The target was a bacterial DUF503 domain-containing protein.

Target sequence: MIIGVCRMELHLPDRHSLKEKRHAVKSLKDRLRHGFNVSVAEVEAHELWQTAVLAAACVGVDRAYVNGVLDQLLHAVGRERDLELVRSQMEFV

Starting minibinder sequence: MRTPEEILRRDFPELDEGTRRAIAAMARTEEEVERFGLQFQFIFLLIELGGADGPSERRLARIRRRLDRMPLEELAAAVEELRRRRAAR

In silico complex, binder last:
């Protein structure tokens, strides 16, 4: 069993309150869970209006499969129109 | 004998459905289903609780090796302890 973890730093320029940010982040998390076989959580920057840090985790039999899923997930995040993917990092264990 | 999917819904209702599907696809025994479910849950709870200071890849690798050797009942207790810590936040 291989577990891949991807941390994503996101910028949400059009959010003007924590409520707006939380709504946008929840919506993104739900879409990622629906579109990919992953677990997703918000892991830091909870109090910031225009910054979110998410973690996604994928499990599978080999690293190539897990990397492929997380890479597709990152590509989907990069296509989001209402946010910017500032930085990402992948780790495998 | 129950299917991996039935075991995962019974014993790991908190895991996302995608994660349960992935475990079901790779597990070959009931023991593997339980071990994989508990190991993933432990690791993801650590990531969730770690915030800005989440564990490094080297630390995760050390933790994972320890979990691989851990008896299932000890692993289940360790997961339950992390669940309690999350609930207290």

Every statement about binding rests on a prediction, and structures and outcomes alike were computed rather than measured.

## Round 1: G18Y

Binder G18, in helix 2, only grazed target N37. The predictions suggested that the G18Y variant might well bind about as tightly as the starting design. The tyrosine rested against N37, but contacts with target M1 and E44 were lost elsewhere, perhaps cancelling any gain. The starting design remained the parent sequence, the best so far and the basis for further mutations.

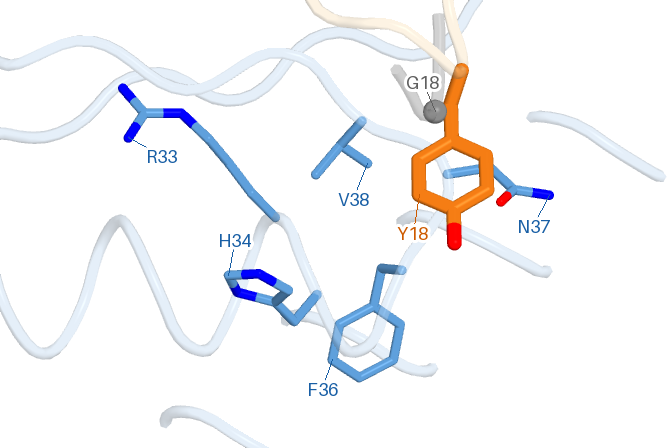
G18Y near target R33 and N37, with the old side chain gray, the new one orange and target residues blue. Dashes in these pictures mark polar contacts in a single prediction; some don't hold up in repeat predictions, and the text doesn't count them.

## Round 2: I47V and A52E

Binder I47, in helix 3, lay against target V5, while the backbone of loop residue A52 hydrogen-bonded to target E44. There was reason to expect that I47V with A52E weakened binding, and the pair was dropped. Valine still reached V5, but E52 scarcely met E44, and hydrogen bonds to target R7 and F92 disappeared. Bringing two acidic residues together may have unsettled the loop, although neither mutation was tested alone.

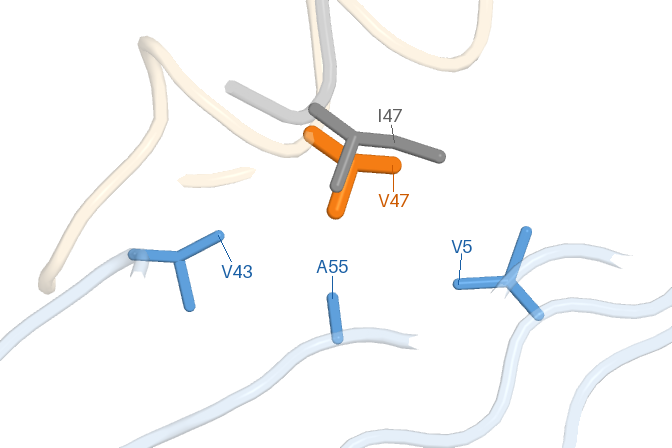
I47V beside target V5, V43 and A55.

## Round 3: I47L

I47L rearranged the branching of the binder side chain facing target V5. Following this mutation, the binder was predicted to hold about as tightly as the parent sequence, which was retained. Leucine preserved the V5 contact, and the backbone of binder A52 gained a hydrogen bond to target R7. The site apparently accepted another aliphatic shape of equal size.

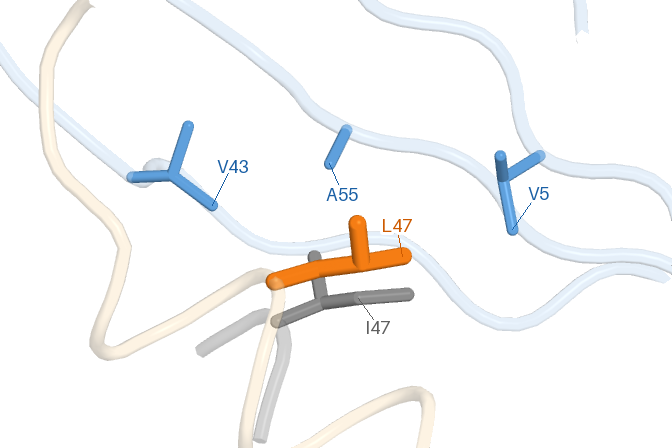
I47L beside target V5, V43 and A55.

## Round 4: A52S and R64P

A52S altered the loop residue bonded to target E44. R64P replaced a helix 4 arginine that touched target M1 and hydrogen-bonded to the backbones of target M1 and V93. Under these mutations, predicted affinity fell sharply, and both were discarded. No reliable binding pose emerged. Proline cannot replace those bonds and tends to break helices, which offered a plausible but unisolated cause.

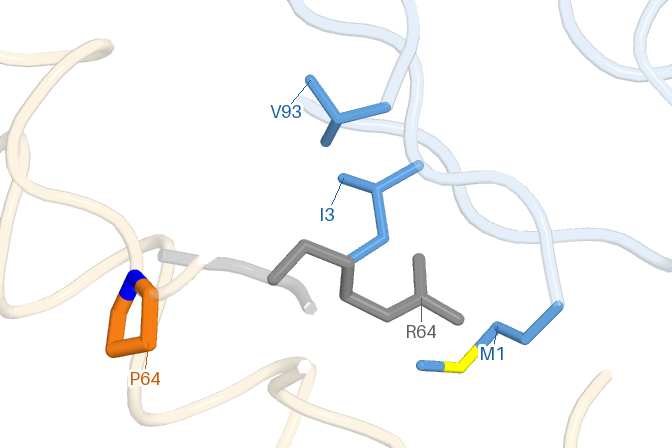
R64P near target M1, I3 and V93, with the variant laid onto the earlier design's pose.

## Round 5: M26H and R64L

Binder M26, in helix 2, contacted target M1, V59, G60 and V61, while R64 bridged the target's two termini. The variant with M26H and R64L seemed likely, on the predictions, to bind far less tightly than the parent sequence and was set aside. It could not be placed on the target with confidence. Histidine brought polarity to a largely nonpolar patch, and leucine lacked arginine's side-chain hydrogen-bond donors, so either could have contributed.

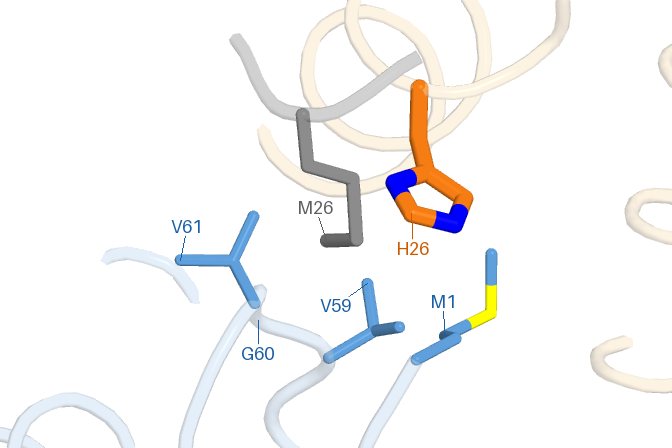
M26H near target M1, V59, G60 and V61.

## Round 6: I47S and R64A

I47S and R64A shortened the binder side chains that met target V5 and the target's termini, respectively. There were grounds to expect much weaker binding, and neither was kept. Again the pose was uncertain. Three unfavorable variants had now lacked R64, suggesting that its hydrogen bonds mattered, although each carried a second mutation at the interface.

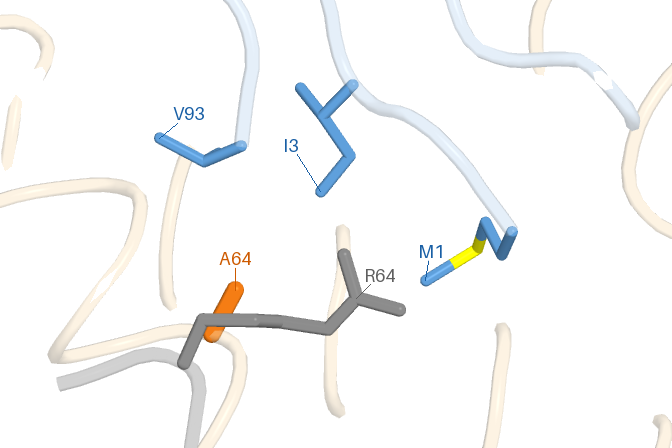
R64A near target M1, I3 and V93, with the variant superposed on the earlier design's pose.

## Round 7: F40L and F44L

In binder helix 3, F40 covered target I3, S39, A57 and V59, and F44 covered target S39, V40, A41 and A57. With both changed to leucine, the binder was expected to bind less tightly, so the phenylalanines stayed. L40 retained only I3 and V59, while L44 merely brushed S39 and A57. The small side chains on these target strands probably left room that aromatic rings filled better.

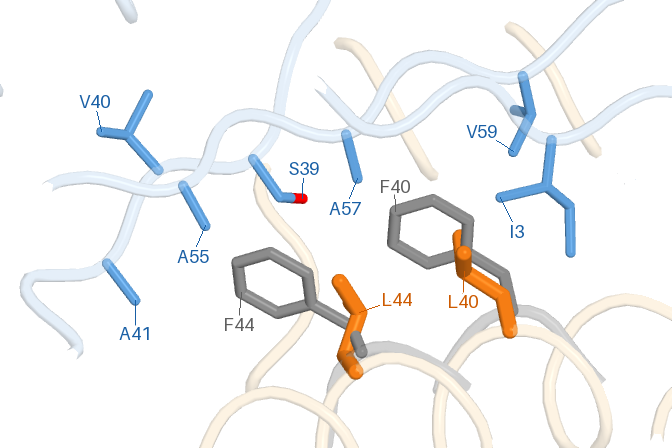
F40L and F44L over target I3, S39, A41, A57 and V59.

## Round 8: F36Y and Q39I

Binder F36 and Q39, in helix 3, both leaned on target M1. Under F36Y and Q39I, modelled affinity rose, and the variant became the parent sequence. Both new residues still met M1, so the contacts alone did not explain the gain. Isoleucine may have given the methionine a more hydrophobic neighbor, but its effect could not be separated from the tyrosine's.

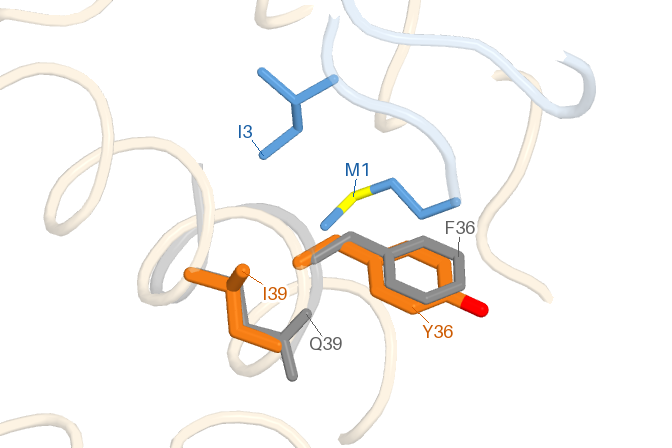
F36Y and Q39I beside target M1 and I3.

## Round 9: A52R

Binder loop residue A52 now lay against target E44 and hydrogen-bonded to it through its backbone. Taken alone, A52R was predicted to leave binding much as in the parent sequence, and it was not adopted. The arginine formed a salt bridge with target E9 but also approached the positive target R87, so attraction and repulsion may have balanced.

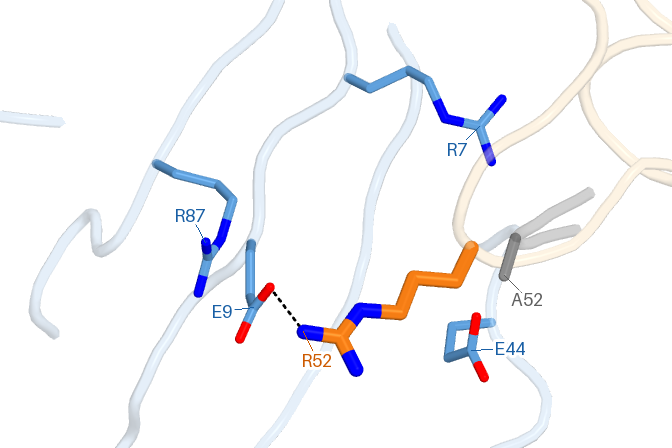
A52R among target R7, E9, E44 and R87.

## Round 10: M26L

Binder M26 still spanned target M1, V59, G60 and V61. There was reason to expect that M26L strengthened binding, and it was carried forward. Leucine kept all these partners but V59, and binder G51 lost its hydrogen bond to target R7. The contacts thus offered no explanation, although a less flexible hydrophobic side chain may cost less to order on binding.

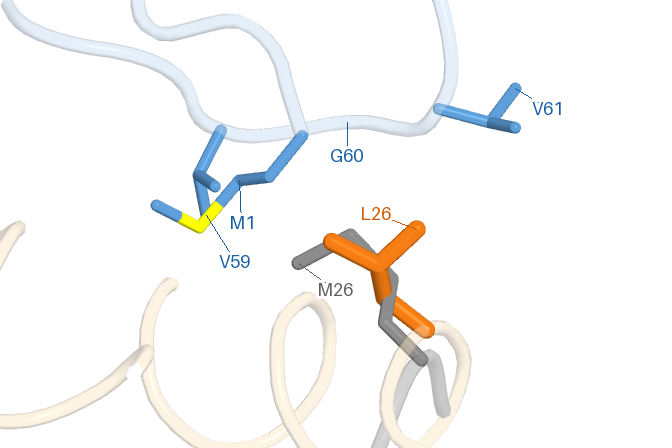
M26L against target M1, V59, G60 and V61.

## Round 11: E34L

Binder E34, in helix 3, had no consistent contact with the target. Following E34L, the binder was predicted to bind about as tightly as before, and the parent sequence was unchanged. Leucine likewise found no partner, probably explaining the indifference, although the bond from binder G51 to target R7 returned.

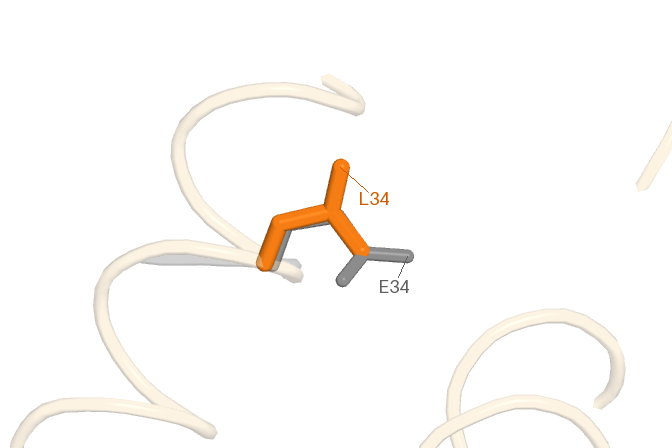
E34L, with no target residue near enough to be drawn.

## Round 12: G18A and E57I

Binder G18 skimmed target N37, while E57, in helix 4, lay against target E91 and hydrogen-bonded to the backbone of target F92. Under G18A and E57I, computed affinity went down, and the pair was rejected. Alanine met N37 and isoleucine met target Q89 and E91, but the F92 bond vanished, along with some packing against target R33, I3 and V93. Since position 18 had tolerated tyrosine, E57I seemed the likelier cause.

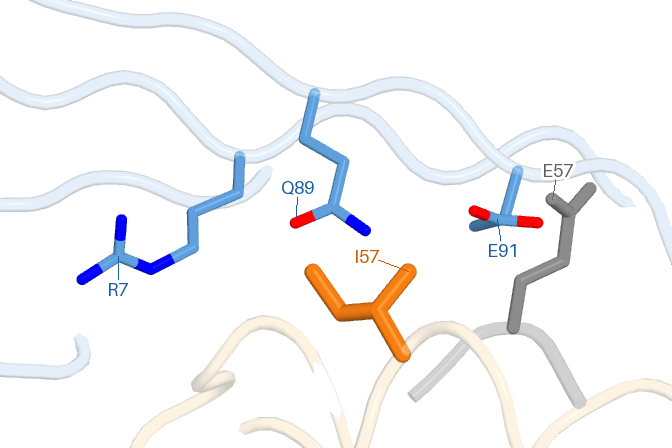
E57I near target R7, Q89 and E91, with the old binder laid onto the new pose.

## Round 13: F40S and G51D

Binder F40 sat on target I3, S39, A57 and V59, whereas loop residue G51 hardly reached target V43 and E44. The variant with F40S and G51D appeared, as modelled, to bind far less tightly than the parent sequence and was abandoned. Serine made only glancing contacts and aspartate no lasting ones, while the salt bridge to target R33 and a hydrogen bond to target S39 were lost. Removing the ring plausibly hollowed out the interface, though replacing the flexible glycine may also have hurt.

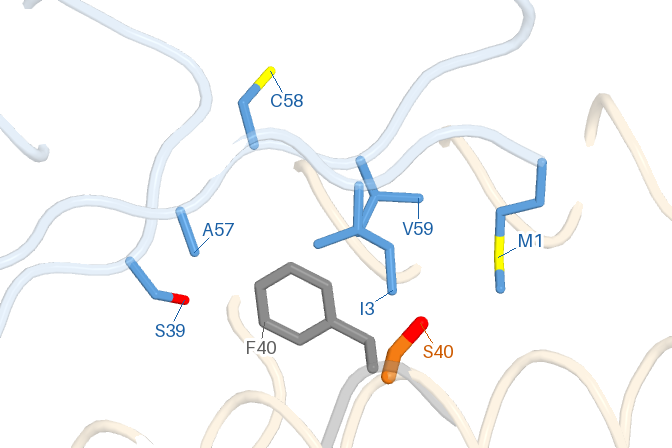
F40S over target I3, S39, A57 and V59.

## Round 14: I47W

I47W placed a bulky ring where the binder's isoleucine had touched target V5. Much weaker binding was to be expected, and the mutation was not kept. Tryptophan reached target V5, R7, Q89 and E91, while binder E57 lost its packing against E91. The broader contact did not account for the result, but the ring may have crowded a site suited to smaller residues.

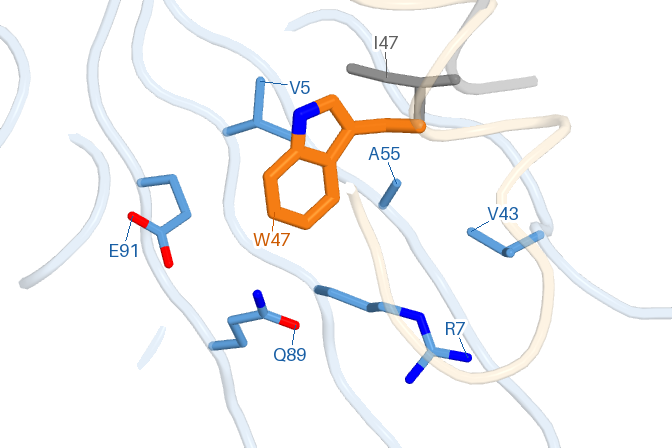
I47W among target V5, R7, Q89 and E91.

## Round 15: E57D and A61L

In binder helix 4, E57 engaged target E91 and F92, and A61 lightly touched target V93. After E57D and A61L, the binder was expected to hold about as tightly as the parent sequence, which stayed in place. Aspartate lost the F92 bond and sat near the like charge of E91, while leucine settled against V93. The added packing may have offset the poorer polar interactions.

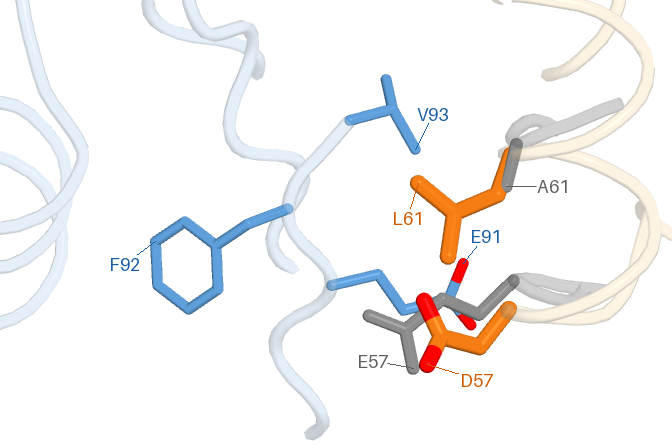
E57D and A61L beside target E91, F92 and V93.

## Round 16: A22Q and I47V

Binder A22, in helix 2, only just reached target V59, and I47 rested on target V5. Under A22Q and I47V, predicted affinity went up, and both entered the parent sequence. Glutamine lay against target N37, V59 and Y65, hydrogen-bonding to N37, Y65 and the V59 backbone, while valine maintained the V5 contact. An amide can both donate and accept hydrogen bonds, making this network a plausible source of the gain, although A22Q was never tested alone.

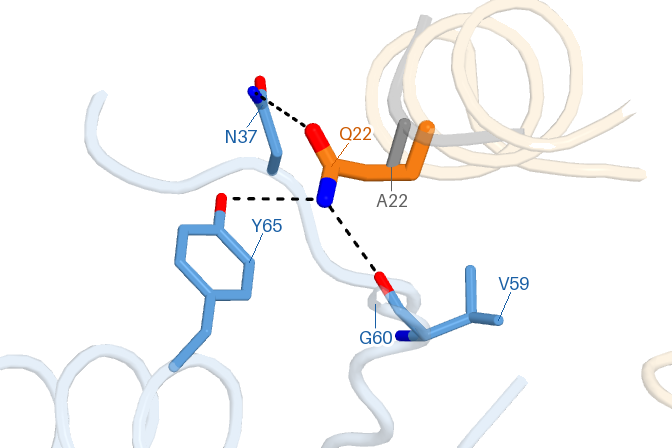
A22Q among target N37, V59, G60 and Y65.

## Round 17: D16E and P55I

In the binder's loops, D16 formed a salt bridge with target R33 and a hydrogen bond with target S39, while P55 grazed target R7 and E91. There was reason to expect that D16E with P55I weakened binding, and neither was retained. Isoleucine gained contacts with target V5, Q89, M90 and E91. Glutamate kept the salt bridge but lost the S39 bond, and binder T19 and Q22 lost bonds to the target's S39 backbone and N37, respectively. The longer acid may have displaced this network, though losing proline's rigidity could also have mattered.

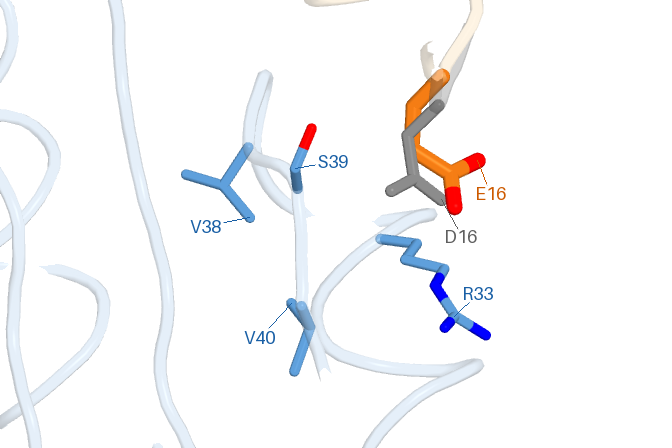
D16E near target R33, V38, S39 and V40.

## What the predictions favored

The best design came from round 16. It carried A22Q, M26L, F36Y, Q39I and I47V, had a confidently modelled interface, and was predicted to bind far better than the starting design.

Final sequence: MRTPEEILRRDFPELDEGTRRQIAALARTEEEVERYGLIFQFIFLLVELGGADGPSERRLARIRRRLDRMPLEELAAAVEELRRRRAAR

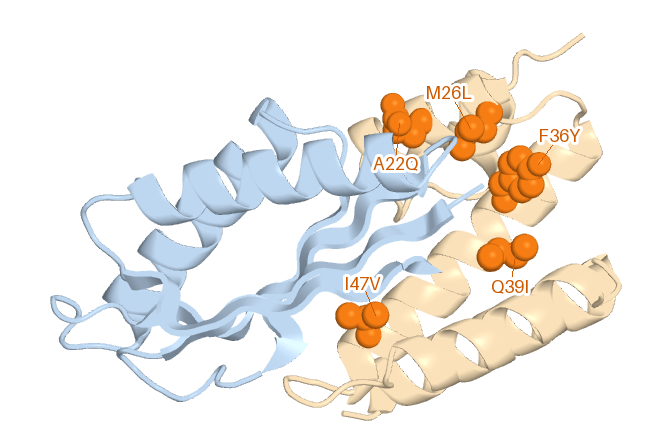
The final complex, with the target pale blue, the binder pale orange and side chains that differ from the start as orange spheres.

The predictions favored a hydrophobic center over the target's strands, with aromatic rings at binder positions 40 and 44, I43 against target I3, and a modest aliphatic residue at 47 against target V5. They also favored leucine at 26 beside target G60 and V61, and the binder pair Y36 and I39 around target M1.

Around this center, the preferred design held polar anchors. Binder D16, T19, R21 and Q22 engaged the patch formed by target R33, N37, S39 and Y65, while binder E57 bonded to the backbone of target F92 and R64 to both termini. The predictions argued against tryptophan at 47 and, from paired mutations only, against shrinking the phenylalanines, replacing R64, lengthening D16, or placing isoleucine at 57 or acids at 51 and 52. Extra contacts brought no predicted benefit when established anchors were lost with them.